Antibody variants against a Rhodobacterales BolA protein

The starting design was an antibody Fv that sat against helices and neighbouring loops of the BolA protein from Rhodobacterales.

Target sequence: MGRKMDRAAEIRATLERSFDAQFLEVVDESAQHNGHAGAPDGGQSHFRVRIRAPELSAMSRINRHRAIHGAIGSDLMGKIHALAIEVDA

Starting design: VH: EVQLVQSGAEVKKPGESLKISCKGSGYSFEEYHIGWVRQMPGKGLEWMGIILPLVGLARYSPSFQGQVTISADKSITTAYLQWSSLKASDTAMYYCARTVLHYSEGDIDLWGQGTLVTVSS VL: DIVMTQTPLSSPVTLGQPASISCRSSQSVRLTEDTSLLSWLQQRPGQPPRLLIYEASNRFSGVPDRFSGSGAGTDFTLKISRVEAEDVGVYYCMQVLLVPNTFGGGTKVEIK

Computed backbone of the complex, before any changes:
Amino acid sequence: MGRKMDRAAEIRATLERSFDAQFLEVVDESAQHNGHAGAPDGGQSHFRVRIRAPELSAMSRINRHRAIHGAIGSDLMGKIHALAIEVDA
Amino acid sequence: EVQLVQSGAEVKKPGESLKISCKGSGYSFEEYHIGWVRQMPGKGLEWMGIILPLVGLARYSPSFQGQVTISADKSITTAYLQWSSLKASDTAMYYCARTVLHYSEGDIDLWGQGTLVTVSS
Amino acid sequence: DIVMTQTPLSSPVTLGQPASISCRSSQSVRLTEDTSLLSWLQQRPGQPPRLLIYEASNRFSGVPDRFSGSGAGTDFTLKISRVEAEDVGVYYCMQVLLVPNTFGGGTKVEIK
Repeated sequence: MGRKMDRAAEIRATLERSFDAQFLEVVDESAQHNGHAGAPDGGQSHFRVRIRAPELSAMSRINRHRAIHGAIGSDLMGKIHALAIEVDA
Repeated sequence: EVQLVQSGAEVKKPGESLKISCKGSGYSFEEYHIGWVRQMPGKGLEWMGIILPLVGLARYSPSFQGQVTISADKSITTAYLQWSSLKASDTAMYYCARTVLHYSEGDIDLWGQGTLVTVSS
Repeated sequence: DIVMTQTPLSSPVTLGQPASISCRSSQSVRLTEDTSLLSWLQQRPGQPPRLLIYEASNRFSGVPDRFSGSGAGTDFTLKISRVEAEDVGVYYCMQVLLVPNTFGGGTKVEIK
């Protein structure tokens, strides 16, 4: 039960596995969308990622988003509704 | 059929280069990490490094940083392990493995058959 | 790096008796308070390793129920309730929380 509700921790681990993160913050922002019709899971559906990594610094904005989504993986991405990404340069 | 198939055994001399391969099939290759594991004769398993083919960047154990190159070519669903100059101490079995961080699946759920590399004068 | 320490190094066991293997990590391998990223692998003679247990206690598909894992944080145990001839081999714990991932030194299970 608790394991499936720890998506922020899973997101963090996938990103740390893929990138040499100098800074990584993963925040579950689902409570800010509580009661909205677009919150399909009722929780753990909205996340914000802030990351700094040398690999990402060398990429375009579009490629940064693709790399982060790819690192998280299609299975986990399919279980969340929204992901906001901030890559610190 | 989901599988990882490695290139065949190699017999090499010290100082020679070598690139061994690990071909994935039956799954979305670029979305899963491929790890490389060394096992010296009669010894345990050693994690060498990992690559996510979609990103193309490898991460290494400190013991192997600068000693080998891990790469992938997602267009032919293949990961590689490469030496520029082999040493006798590189004699070992080398495994590739598909790894996932868990959602509902195992974290190392698929292994190649291994590639035996023998380096001797 | 997280150092993984397995005991015993060798476990000779009479056929049908239980075996217990310990694994300790130098720091916590918890992903969350309820989940530790600790795997157990089996390597039969002449074969590649195979996954037995993931996340400390979950049996991988096709693994017999005589294998069970327990523990959290830094202290983990693999148990084989009744050792069979096919269970001969070397067992490894592996943490997959941090890069570099690291293995324990292995425990050889053999029939005496």

Residues are numbered sequentially along each chain, and the antibody's are marked heavy or light. Heavy His33, Ile50 and Leu101 and light Val99 gathered around target Arg17. Heavy Arg59 hydrogen-bonded to the target backbone at Glu16 and Phe19 and formed a salt bridge with target Asp20, while the first light-chain loop lay near the target's amino terminus. All structures and binding effects described here are computed estimates that only experiments could confirm.

Changing heavy valine 55 to leucine was predicted to improve binding, and this variant became the incumbent, the design on which further edits were made. Both side chains lay against target Phe19 and Ala67, so the longer one may have filled that hydrophobic patch better in this setting. Heavy Leu57 also reached target Phe19, while light Thr35 left target Arg3.

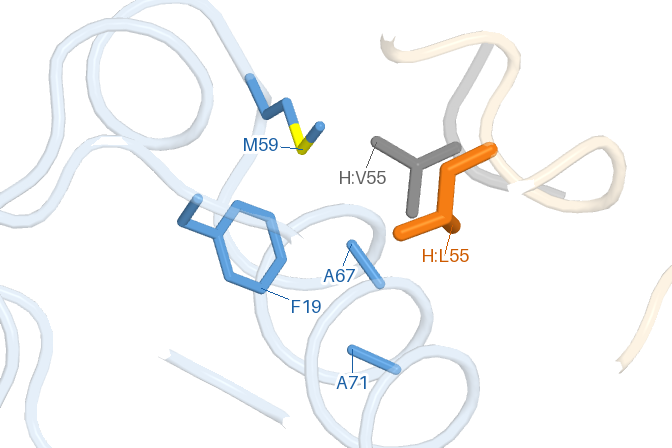
Heavy valine 55 (old side chain, gray) to leucine (new, orange), with target Phe19, Met59, Ala67 and Ala71 in blue. Here and below, any dashes link polar atoms that lie close in one sampled model; the discussion ignores those that don't recur across predictions.

With heavy histidine 33 to phenylalanine, the modelled interaction got weaker. Histidine had rested on target Arg17 and hydrogen-bonded to Ser18, whereas phenylalanine, which has no polar ring atoms, only grazed the serine. Losing both contacts together probably caused the decline.

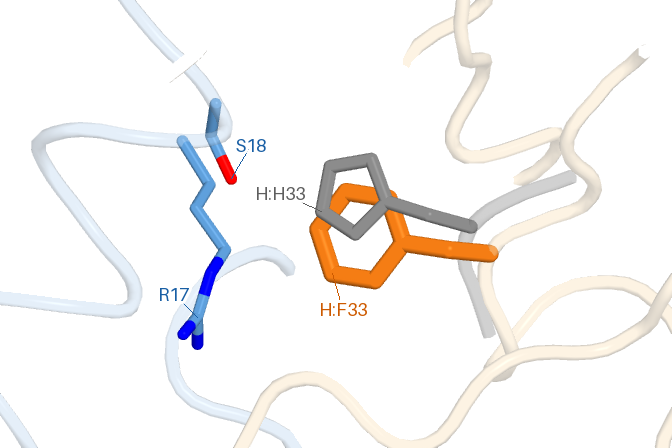
Heavy histidine 33 to phenylalanine, beside target Arg17 and Ser18.

Heavy arginine 59 to serine, together with heavy valine 100 to isoleucine, was predicted to impair binding severely. The variant could not be placed reliably on the target. The valine had merely brushed target Arg17, so loss of the arginine's backbone bonds and salt bridge seemed the likelier cause, although the edits were not separated.

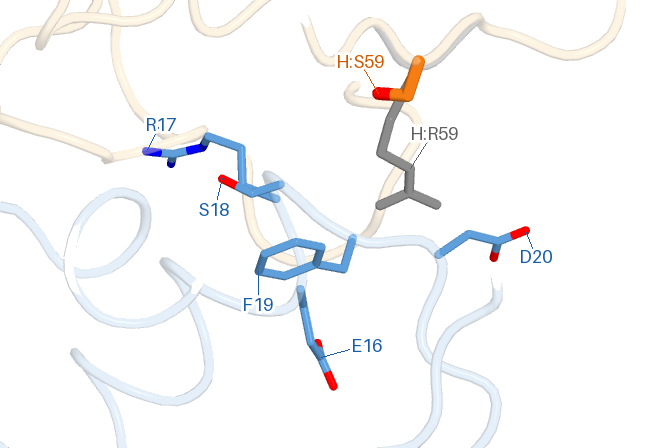
Heavy arginine 59 to serine, laid onto the earlier design's pose, with target Glu16 through Asp20.

The modelled interaction became much weaker on changing heavy leucine 52 to tyrosine. Leucine had sat against target Ala71, and no dependable pose emerged for its replacement. A large ring with a polar tip may have been hard to accommodate so close to the helix.

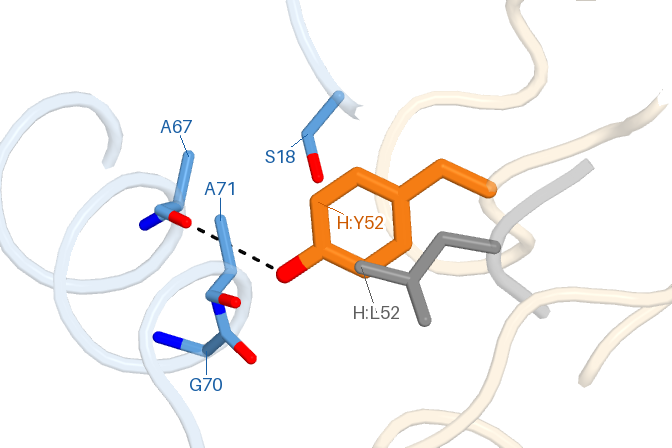
Heavy leucine 52 to tyrosine, near target Ser18, Ala67, Gly70 and Ala71.

A variant combining heavy valine 100 to glutamate with heavy serine 104 to tyrosine was predicted to impair binding. Glutamate turned a faint contact with target Arg17 into a salt bridge, and tyrosine skimmed target Glu10, Asp75, Leu76 and Lys79, where serine had lacked a steady partner. However, heavy Leu101 came away from target Arg17. The new charge pair may not have repaid the lost packing and the cost of shedding water, but neither edit was tested alone.

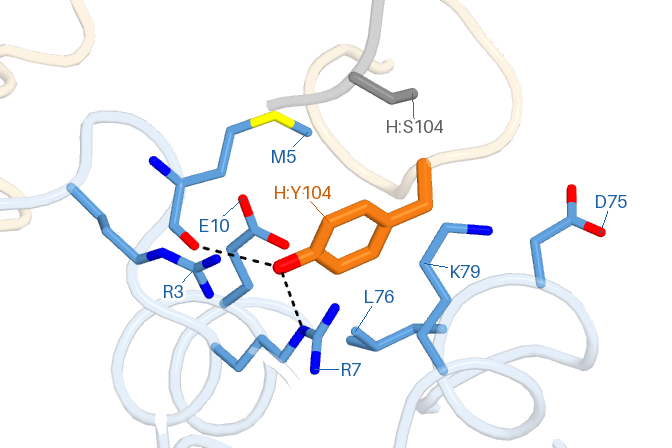
Heavy serine 104 to tyrosine, with target residues including Glu10, Asp75, Leu76 and Lys79.

Pairing heavy leucine 55 to tyrosine with light glutamate 55 to arginine made the modelled interaction far weaker. No trustworthy pose remained. Tyrosine may have crowded target Phe19 and Ala67, or the charge reversal may have turned a salt bridge with target Arg3 into repulsion.

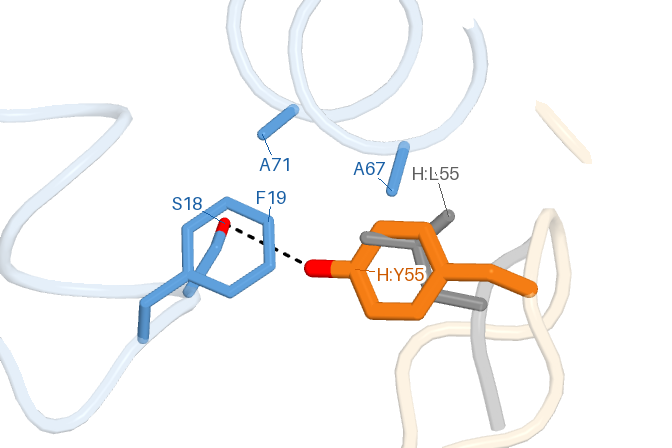
Heavy leucine 55 to tyrosine, near target Ser18, Phe19, Ala67 and Ala71.

Heavy arginine 59 to tyrosine was predicted to impair binding greatly, and it left the antibody's placement uncertain. A neutral phenol presumably could not replace a guanidinium group, which can donate hydrogen bonds to several backbone carbonyls at once.

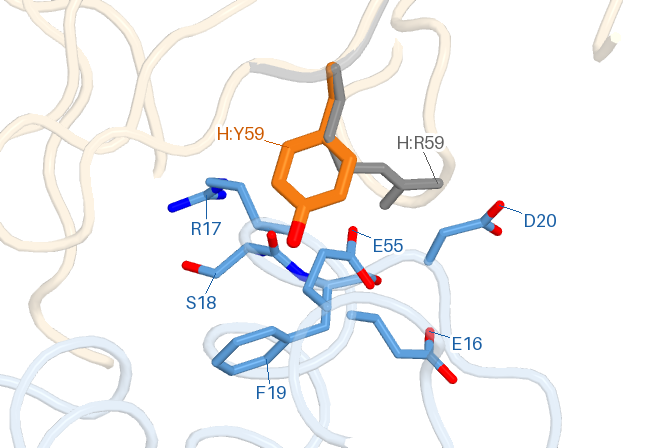
Heavy arginine 59 to tyrosine, laid onto the earlier design's pose, with target Glu16 through Asp20 and Glu55.

Changing heavy serine 104 to glycine left predicted binding about the same, and the incumbent stayed. Serine had held no steady contact, so there was little to lose at this position. Glycine just reached target Arg3, and heavy Leu101 slipped off target Arg17 without evident cost.

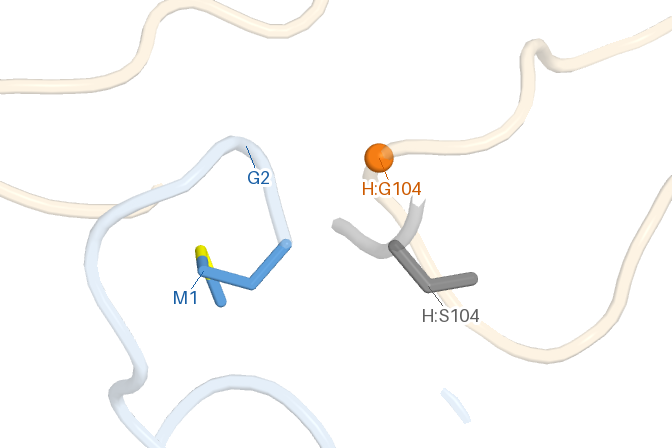
Heavy serine 104 to glycine, with the old binder laid onto the new pose, near target Met1 and Gly2.

With heavy histidine 102 to phenylalanine, the modelled interaction got stronger, and the variant became the incumbent. Histidine had found no lasting partner, but phenylalanine lay across target Met5, Glu10, Ala13 and Thr14. Heavy His33 gained a hydrogen bond to target Arg17, while heavy Glu31 lost its bond to target Ser74 and heavy Arg59 its packing against target Phe19. Covering the helix with a nonpolar ring apparently outweighed those losses.

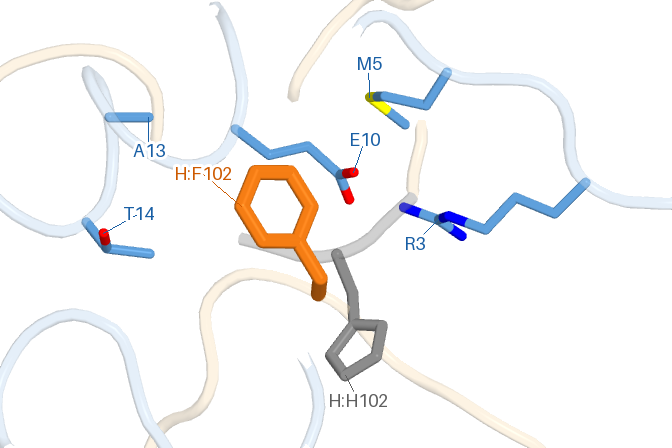
Heavy histidine 102 to phenylalanine, with target Met5, Glu10, Ala13 and Thr14.

Light threonine 35 to tyrosine made no appreciable difference to predicted binding and was not kept. Contact with target Met5 gave way to contact with target Arg3, seemingly an even exchange.

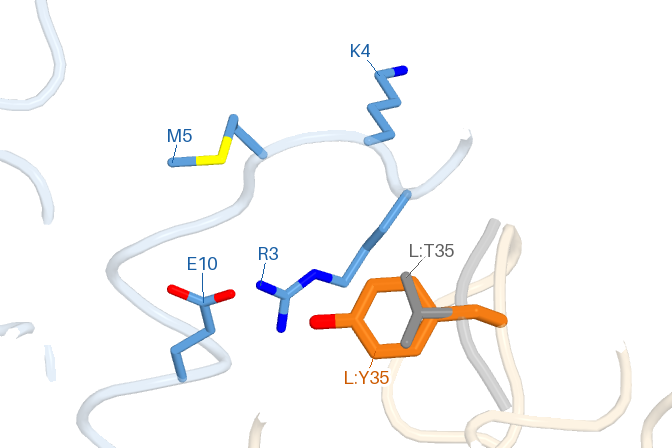
Light threonine 35 to tyrosine, near target Arg3, Lys4, Met5 and Glu10.

Changing light leucine 31 to tryptophan was predicted to impair binding. The indole kept leucine's contact with target Ala9 and added target Arg3 and Glu10, while heavy Arg59 regained its packing against target Phe19. These broader contacts did not explain the decline.

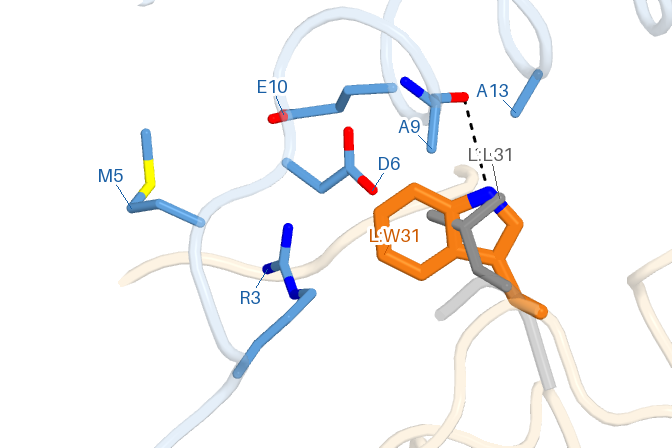
Light leucine 31 to tryptophan, with target residues including Arg3, Ala9 and Glu10.

Heavy arginine 59 to phenylalanine made the modelled interaction much weaker, and no credible pose resulted. In this incumbent, arginine had bonded to the target backbone at Glu16, Arg17 and Phe19 and touched target Asp20 without a salt bridge. That suggested the backbone bonds, which a phenyl ring cannot supply, mattered more than the charge pair.

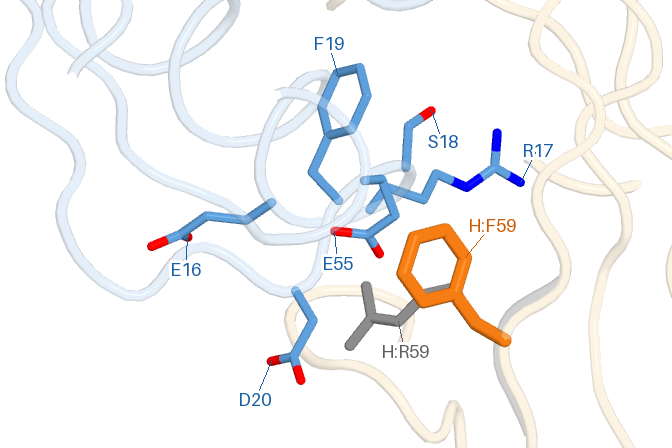
Heavy arginine 59 to phenylalanine, laid onto the earlier design's pose, with target Glu16 through Asp20 and Glu55.

Together, heavy leucine 52 to phenylalanine and light aspartate 34 to tyrosine were predicted to impair binding. Phenylalanine pressed against target Gly70 and Ala71, which leucine had only grazed in the incumbent, but heavy Ile50 lost target Arg17. Light position 34 made no steady contact in either form. As with tyrosine at heavy 52, bulk may have disturbed neighbouring packing, though the light edit could have contributed.

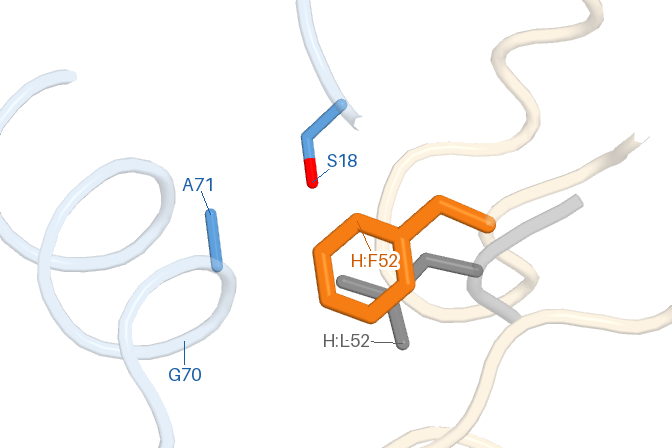
Heavy leucine 52 to phenylalanine, beside target Ser18, Gly70 and Ala71.

The modelled interaction was essentially unchanged by heavy serine 104 to threonine, so serine remained. Both residues brushed target Asp75, and threonine added only a glancing contact with target Arg3.

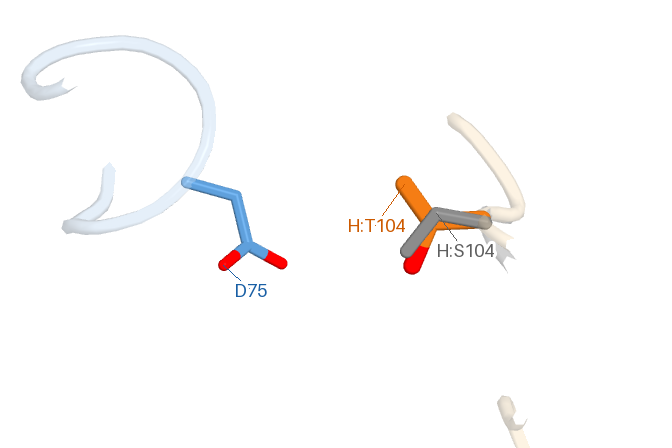
Heavy serine 104 to threonine, beside target Asp75.

Heavy histidine 33 to phenylalanine, repeated on the incumbent carrying heavy Phe102, left predicted binding about level and was not retained. Hydrogen bonds to target Arg17 and Ser18 disappeared, but this time the ring nestled against both residues. That packing may have supplied the compensation missing earlier.

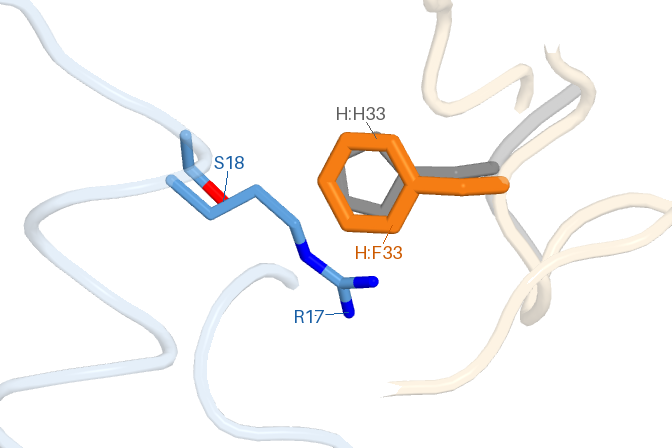
Heavy histidine 33 to phenylalanine, with target Arg17 and Ser18.

Predicted binding held steady with heavy threonine 99 to aspartate, and the incumbent stood. A hydrogen bond to target Arg17 became a salt bridge, and heavy Leu55 picked up target Ala71. The cost of desolvating a carboxylate may have cancelled the added attraction.

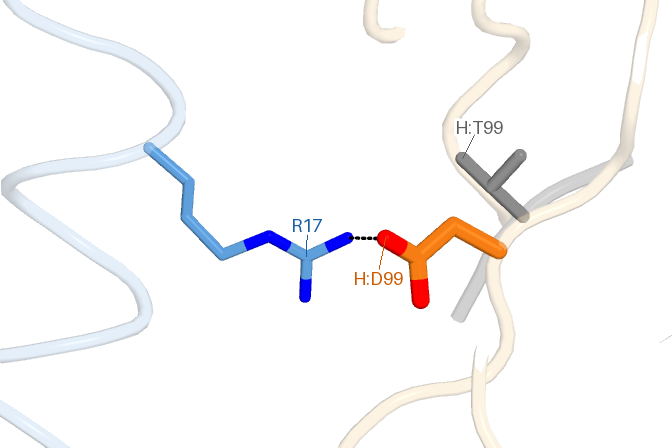
Heavy threonine 99 to aspartate, beside target Arg17.

Heavy leucine 55 to valine, combined with heavy alanine 58 to threonine, was predicted to improve binding, and both edits were kept. Valine lay against target Arg66 and Ala67 instead of Phe19 and Ala67, and threonine lightly touched target Ser18, where alanine had made no steady contact. Heavy Leu52, Leu57 and Arg59 gained packing against target Gly70, Ser18 and Phe19 respectively, while heavy Leu101 lost target Arg17. The loop seemed to have settled differently. Because leucine had earlier outperformed valine, the preference at heavy 55 probably depended on its surroundings, and neither edit could be credited alone.

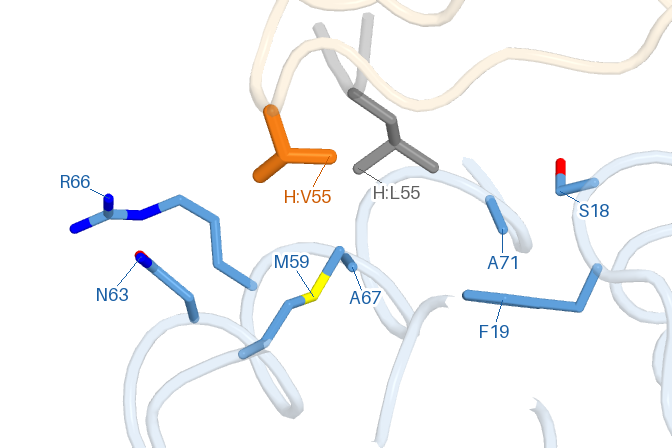
Heavy leucine 55 to valine, with target residues including Phe19, Arg66 and Ala67.

This variant was the best overall and was predicted to bind far better than the start. With heavy Val55 restored, it differed from the start only by heavy Thr58 and Phe102. Its interface was modelled with confidence, although heavy Asp107 lay close to the like-charged target Asp75.

Final design: VH: EVQLVQSGAEVKKPGESLKISCKGSGYSFEEYHIGWVRQMPGKGLEWMGIILPLVGLTRYSPSFQGQVTISADKSITTAYLQWSSLKASDTAMYYCARTVLFYSEGDIDLWGQGTLVTVSS VL: DIVMTQTPLSSPVTLGQPASISCRSSQSVRLTEDTSLLSWLQQRPGQPPRLLIYEASNRFSGVPDRFSGSGAGTDFTLKISRVEAEDVGVYYCMQVLLVPNTFGGGTKVEIK

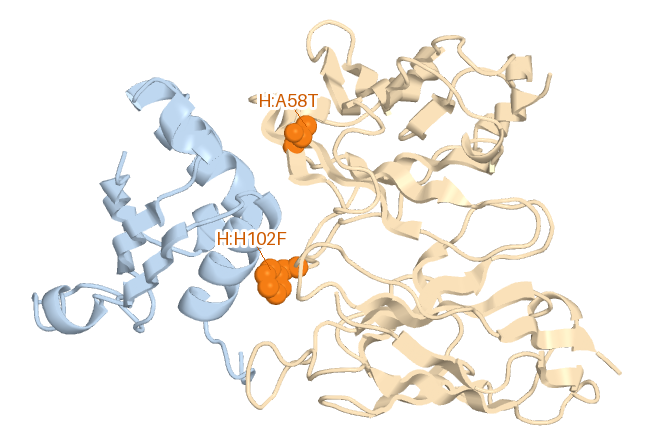
The whole final complex, with the target pale blue, the binder pale orange and side chains that differ from the start as orange spheres.

Against this target, the predictions favored arginine at heavy 59 to bond with the target backbone from Glu16 to Phe19, and a nonpolar ring at heavy 102, beside heavy Leu101, to cover target Ala13 and Thr14. They favored aliphatic side chains at heavy 52 and 55, with valine at 55 doing best in the company of heavy Thr58 and Phe102. Target Arg17 was held by heavy His33, Ile50 and Thr99 and light Val99, and variants offering it a salt bridge brought no predicted gain. Heavy 104 accepted several small residues, and light 35 tolerated tyrosine. The predictions argued against replacing heavy Arg59 or placing tryptophan at light 31, and against aromatic bulk at heavy 52 and, less certainly, at heavy 55.